# Mutating a minibinder against an N-acetyltransferase

The binder covers a varied surface on its target, an N-acetyltransferase from Pseudomonadota. On one side, helices present aromatic side chains and a cluster of positive charges. On the other, strands and a glycine-rich turn offer backbone groups, hydrophobic patches and several glutamates. The 81-residue minibinder meets this surface with its third and fourth helices and its C-terminal tail.

All structures and outcomes here are computed predictions, not laboratory measurements.

Target sequence: MQIAQATSENARAVAEIHVAAWRAAYRSIVPDDYLASLSIERREAKWSECIAAGDPTLLAAKKAGVVQGWLSFGKCRDIGSHKSEAEVWAIYVSPTAWSTGVGHLLWLRAKELMLEKGFKSCSLWVFPQNERAIKFYRSIGFAHDGAAAKNFELGGVLLQEVRFVSQFCY

Starting binder: GSDFIENDPEAQRLVKEVKRLVKDPKASKEEIRKAYRKAFKYLSKKNGPKYPEEIQEALDRVIGEDLEKNGVYDYYRMLYG

Backbone model:
Amino acid sequence: MQIAQATSENARAVAEIHVAAWRAAYRSIVPDDYLASLSIERREAKWSECIAAGDPTLLAAKKAGVVQGWLSFGKCRDIGSHKSEAEVWAIYVSPTAWSTGVGHLLWLRAKELMLEKGFKSCSLWVFPQNERAIKFYRSIGFAHDGAAAKNFELGGVLLQEVRFVSQFCY
Amino acid sequence: GSDFIENDPEAQRLVKEVKRLVKDPKASKEEIRKAYRKAFKYLSKKNGPKYPEEIQEALDRVIGEDLEKNGVYDYYRMLYG
Repeated sequence: MQIAQATSENARAVAEIHVAAWRAAYRSIVPDDYLASLSIERREAKWSECIAAGDPTLLAAKKAGVVQGWLSFGKCRDIGSHKSEAEVWAIYVSPTAWSTGVGHLLWLRAKELMLEKGFKSCSLWVFPQNERAIKFYRSIGFAHDGAAAKNFELGGVLLQEVRFVSQFCY
Repeated sequence: GSDFIENDPEAQRLVKEVKRLVKDPKASKEEIRKAYRKAFKYLSKKNGPKYPEEIQEALDRVIGEDLEKNGVYDYYRMLYG
């Protein structure tokens, strides 16, 4: 398993995993018609732009040249955040590669890069109903903090995310 | 892209109502969210089941920054998550 920054040739595979993981992980959370309407082509275009810009950082996990999962991270986007705070913007593993340790390998590499860039902590936002993801985040050192939940409209319903944070030890 | 709003007077009216509420200091966040949801649901019903994501993006292009500046909506997360 090789973890490296994604290249333009990876954009389609990143988009395919994004759509597949959303449909598998969020079926009971995000409306079915919204999930059915997800466009691989539009996500490919967005990720191609991100890869070309180098921002956010996009890591791909590859096994024999085949992308198995990816992680994007950058500066924390939350209002009032400090420049030493990183954020995992997204992490998705192909449903066929779940429970194989790909997410953990992606996180370890992302954390190495965050430390090299001077980040002191990392946050992420997760649906509270996503018990599988929360169990994973706790296993790699994230904990729910006291931040207020974020509300947003998606597909005609109100959804909430809660924040998890990992403080880097010194 | 698709112009779901541009050629639909009712969609334009629903978007204008969201913009009006965002500027109203007495409007609650919940009132603003309900108005946004009404615009989304109208367009989704009108255009059928294959377009909800495109409709969400079209609305966010027109009103997403206004909603985020007023603390109603974190639309930048949705663009990249």

Each trial mutates the template, meaning the best design so far, and is compared with it. The starting binder is the first template.

## Trial 1: Y51Q + Q56Y

Binder Y51 only grazes target S37. Q56, in helix 4, lies against target Y34 and L154 and hydrogen-bonds to the backbone of E153 and G155. What happens when the binder's tyrosine and glutamine trade places?

The design ranks lower and is set aside. It has no reliable predicted placement on the target. Tyrosine may be unable to reproduce the amide hydrogen bonds of Q56, though Y51Q could also contribute.

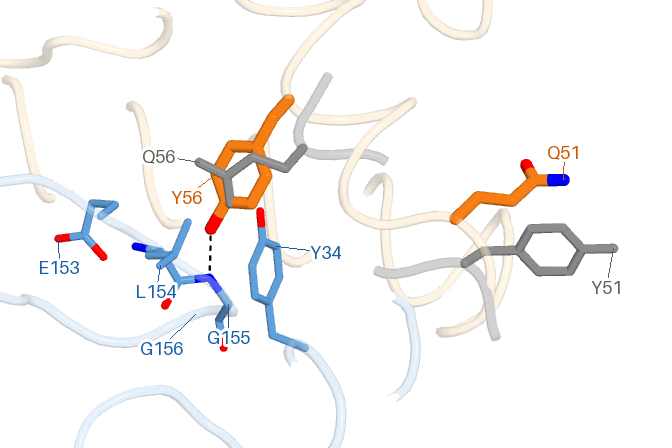
Q56Y and Y51Q near target Y34 and E153 to G156, with old side chains gray, new ones orange and target residues blue. In every panel, a dashed line is a polar contact in that particular model; the text counts only contacts that most of the models share.

## Trial 2: Q56Y + L79F

Binder Q56 spans target Y34 and L154, while tail residue L79 brushes target K46. How do aromatic rings fare at both positions?

The calculation disfavors them, and the template stays. Again the binder cannot be placed with confidence. The shared Q56Y is the natural suspect, although it is not tested alone.

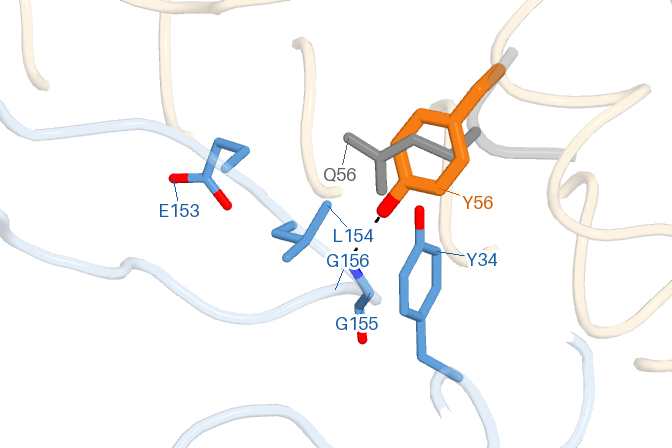
Q56Y beside target Y34, E153, L154 and G155.

## Trial 3: E53W + Q56A

Binder E53 forms salt bridges with target R42 and R43, hydrogen-bonds to S37 and S39, and rests against Y34 and L38. What if it becomes tryptophan while Q56, which also touches target Y34, shrinks to alanine?

This pair is inferior by the score and is dropped. No dependable pose emerges, plausibly because helix 4 gives up both a complementary charge and a hydrogen-bonding amide.

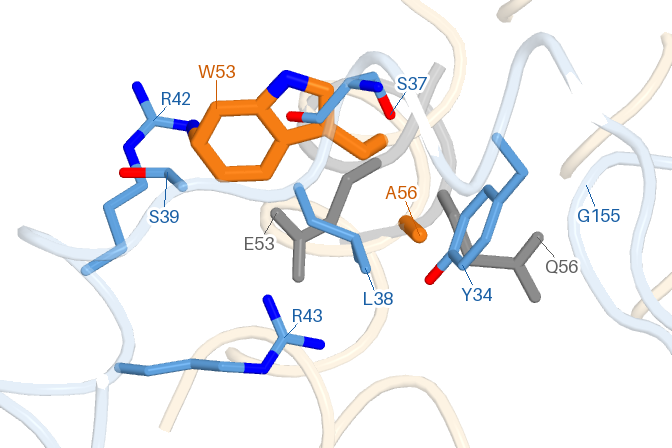
E53W and Q56A with target Y34, S37, R42, R43 and G155.

## Trial 4: Q56R + Y80Q

Binder Q56 bonds to the target backbone at E153 and G155, and Y80 leans on target C50 and W89. What do arginine and glutamine do in their places?

The modelled interface deteriorates, so neither is kept. R56 still touches target Y34 and L154, but exchanges the backbone bonds for one to Y34. Q80 hardly reaches target R77 and W89, and other tail contacts rearrange. The lost backbone bonds, the lost aromatic packing or both may be responsible.

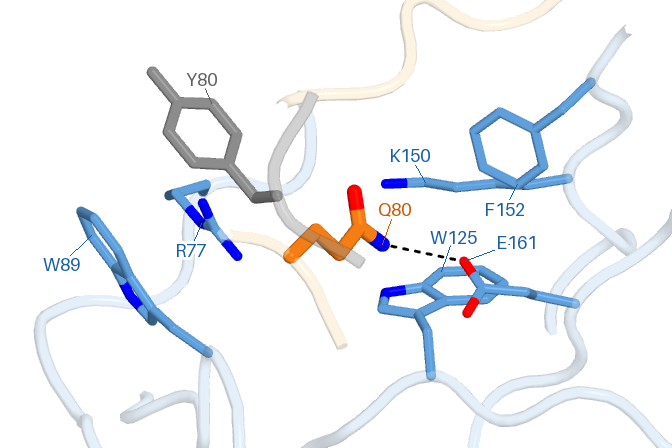
Y80Q near target R77, W89 and W125, with the old binder laid onto the new pose.

## Trial 5: F40L + P49V

Binder F40, in helix 3, covers target G155 and G156, while loop residue P49 skims target D33. Does switching to leucine and valine matter?

The ranking is about the same, and the template is retained. Neither new residue keeps a steady contact, and binder P52 also loses its packing. Binder Y51 now lies against the target's glycines, which may compensate for the missing F40 ring.

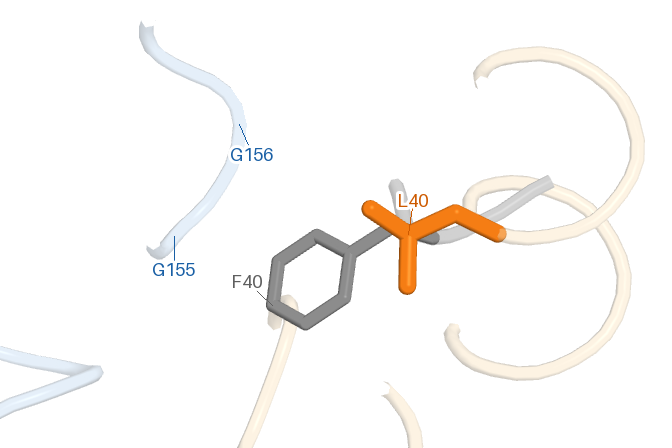
F40L beside target G155 and G156.

## Trial 6: R37V + Y51L

Binder R37 makes a salt bridge with target E153 and touches G156, whereas Y51 scarcely meets target S37. How does the design respond to aliphatic replacements?

It ranks far lower and is discarded, with no trustworthy pose to inspect. Valine has neither the reach nor the charge of arginine, a likely cost beside target E153, but its effect cannot be separated from that of Y51L.

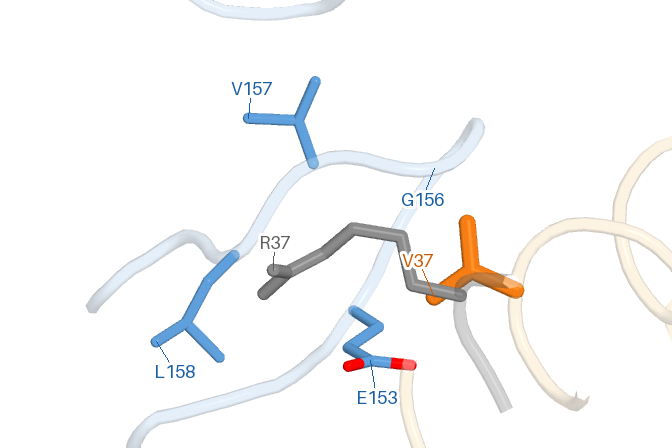
R37V with target E153, G156, V157 and L158.

## Trial 7: Y36T + E53M

Binder Y36 rests on target E153, and E53 pairs with target R42 and R43. What follows from threonine and methionine here?

The result is far inferior by the score, and the template stands. The binder's placement becomes uncertain. Methionine, like tryptophan earlier, offers the target's arginines no negative charge, which may explain part of the decline. Removing the Y36 ring could add to it.

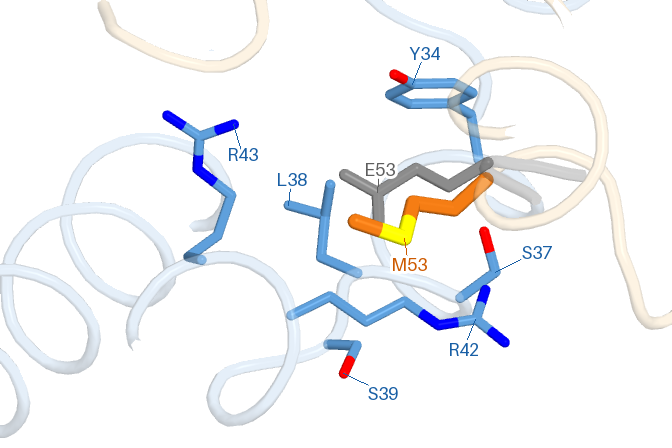
E53M among target Y34, S37, L38, S39, R42 and R43.

## Trial 8: K50R + Q56A

Binder K50 has only a glancing contact with target S37, while Q56 bonds to the backbone of target E153 and G155. What comes of pairing a conservative swap with a truncation?

The calculation strongly disfavors the pair, which yields no reliable pose and is not kept. Loss of the Q56 amide is again a plausible cause. The contacts do not explain why the drop is larger than in trial 3.

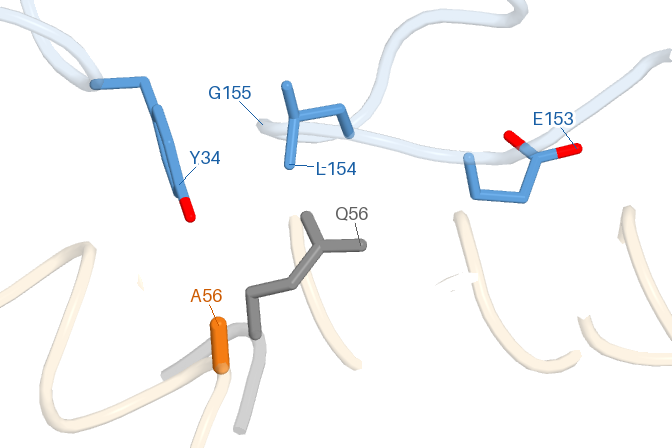
Q56A with target Y34, E153, L154 and G155.

## Trial 9: M78R + G81R

In the binder's tail, M78 touches target F152, and the backbone of G81 hydrogen-bonds to target H18, W22 and Y92. What if both become arginine?

The modelled interface improves, and this design becomes the template. R78 forms a salt bridge with target E161, despite sitting near the like charge of target R77. R81 also touches E161 and keeps the backbone bonds to H18 and W22. Positive charge near that glutamate seems to outweigh the losses, which include the salt bridge from binder D74 to target K150. Neither arginine can be credited alone.

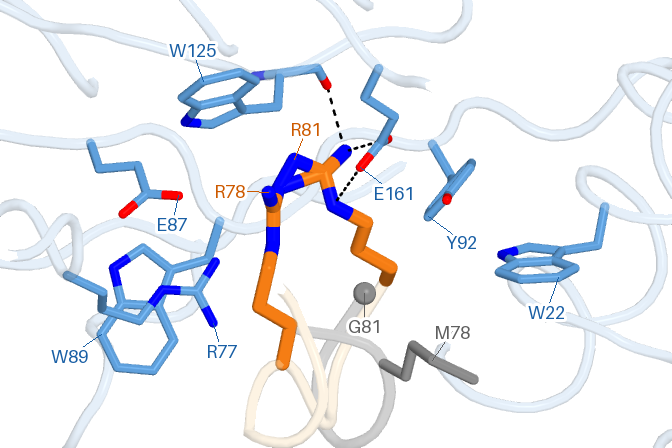
G81R and M78R with target W22, R77, E87, Y92 and E161.

## Trial 10: Y73F + D74R

In the new template, binder Y73 lies against target F152, E153 and L158 and hydrogen-bonds to E153. D74 touches target K150 and bonds to the backbone of N151. What is the effect of removing the hydroxyl and reversing the charge?

The variant ranks lower and is left behind. F73 only brushes the target strand, and R74 finds no steady partner. Phenylalanine cannot make a side-chain hydrogen bond, and arginine may be repelled by target K150.

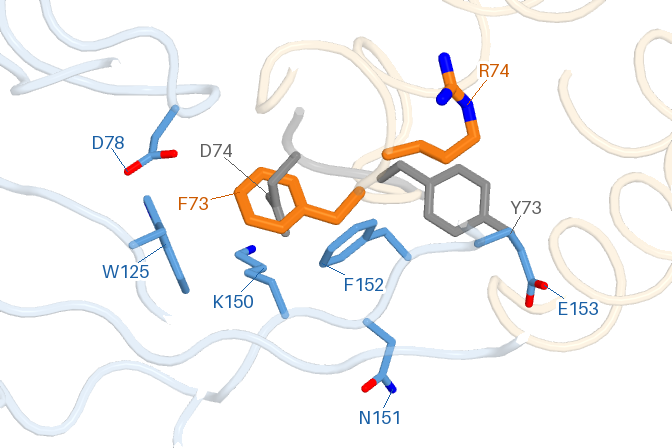
D74R and Y73F near target K150 to E153, with the old binder laid onto the new pose.

## Trial 11: R37Y + K50Y

Binder R37 now rests on target G156, and K50 still grazes target S37. How does tyrosine fare at each site?

The design is far inferior by the score, so the template holds. The tyrosines touch the same residues as their predecessors, leaving the drop unexplained by contacts. One possibility, consistent with R37V, is that positive charge near target E153 matters.

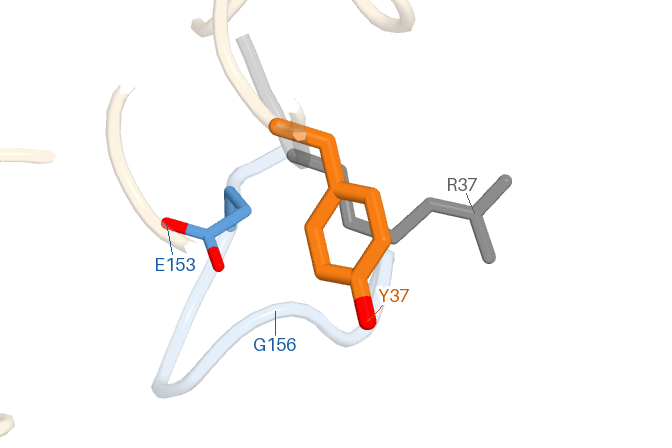
R37Y beside target E153 and G156.

## Trial 12: R33V + D74A

Binder R33 touches target L158, while D74 engages target K150 and N151. What happens when both side chains are shortened?

The modelled interface deteriorates sharply, and the pair is dropped. V33 still reaches target L158, but A74 has no lasting contact. Binder Y73 loses its packing against target E153, although Y75 picks up target W22 and L154. Together with trial 10, this suggests that aspartate helps seat the tail, though R33V may share the blame.

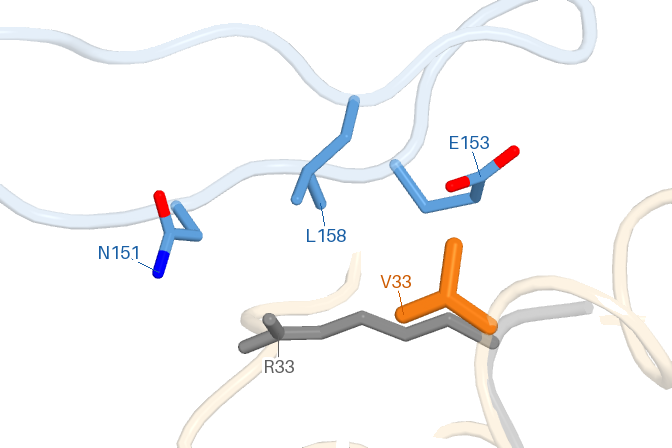
R33V with target N151, E153 and L158.

## Trial 13: R33F + Y36H

Along binder helix 3, R33 meets target L158 and Y36 meets target E153. How do phenylalanine and histidine compare?

They are disfavored by the calculation and are not carried forward. F33 spreads over target N151, E153 and L158, and H36 stays on E153. In the tail, R77 and R78 gain packing while D74 loses its own against target K150. These shifts give no clear explanation, and they show that added contacts need not raise the ranking.

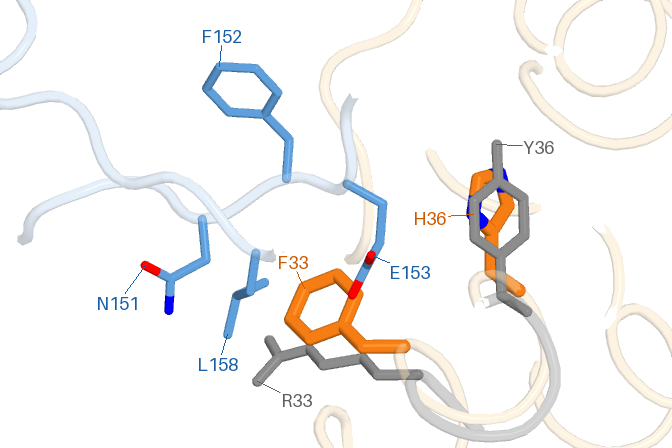
R33F and Y36H with target N151, F152, E153 and L158.

## Trial 14: V62E + Y80F

Binder V62, in helix 4, has no steady target contact, and Y80 now lies against target W47 and W89. What do a new charge and a ring without its hydroxyl bring?

The design is superior by the score and becomes the template. F80 keeps those tryptophans and adds target K46, C50 and P56, while binder R37 gains a hydrogen bond to the backbone of target G156. A less polar ring probably suits this largely hydrophobic patch, which also fits the Y80Q result. E62 has no steady partner, but an indirect effect remains possible.

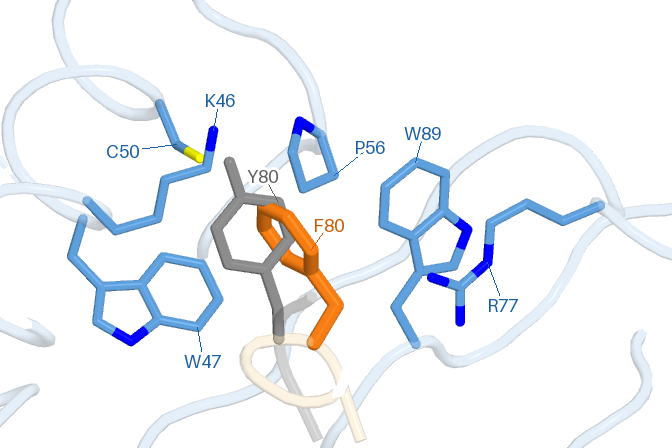
Y80F among target K46, W47, C50, P56 and W89.

## Trial 15: P52Q + L79I

Binder P52, at the start of helix 4, touches target Y34 and S37. L79 now rests on target R43 and K46. Where do glutamine and isoleucine take the design?

It ranks higher, and both mutations are kept. Q52 lies against target D33 and Y34 and hydrogen-bonds to the Y34 backbone, while binder P49 settles onto D33. I79 merely skims target R77. The new hydrogen bond, which proline cannot donate, is a plausible reason, though neither mutation is isolated.

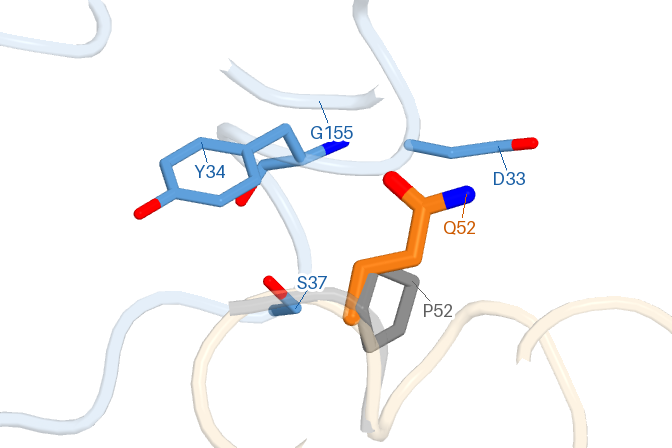
P52Q with target D33, Y34, S37 and G155.

## The resulting design

The best design carries M78R + G81R, V62E + Y80F and P52Q + L79I. It ranks far higher than the starting binder, and its interface is predicted with confidence.

Final binder: GSDFIENDPEAQRLVKEVKRLVKDPKASKEEIRKAYRKAFKYLSKKNGPKYQEEIQEALDREIGEDLEKNGVYDYYRRIFR

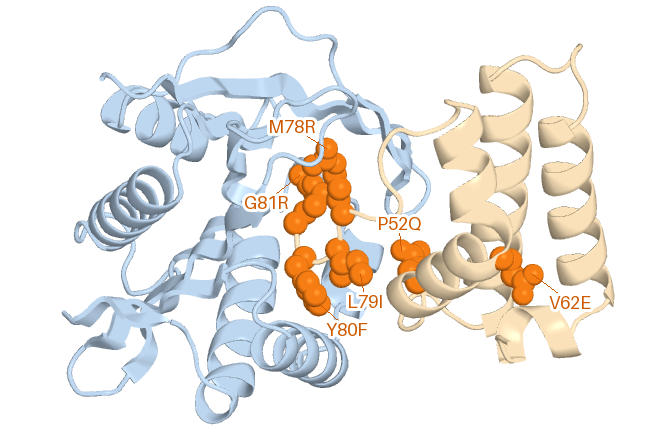
The final complex, with the target pale blue, the binder pale orange and side chains that differ from the start as orange spheres.

## What this target wants from a binder

Because the mutations come in pairs, preferences at single positions are inferences. On helix 4, the predictions favor precise polar chemistry: E53 and E57 facing the target's basic cluster of R42, R43 and K46, Q56 bonding to the backbone of target E153 and G155, and Q52 bonding to that of target Y34. On helix 3, they favor keeping R33, Y36 and R37 against target L158, E153 and G156. Binder positions 40 and 49 appear more tolerant.

In the tail, the predictions favor the hydrogen-bonding side chains of Y73 and D74 along target K150 to E153, and a nonpolar aromatic ring at position 80 beside target W47 and C50. They also favor arginines at 78 and 81, which in the final model pair with target E87 and E161, respectively.

The changes to avoid are those found in lower-ranked designs: replacing the Q56 amide, neutralizing E53, removing the acid at 74, exchanging R33 or R37 for uncharged residues, and giving up the ring at 80.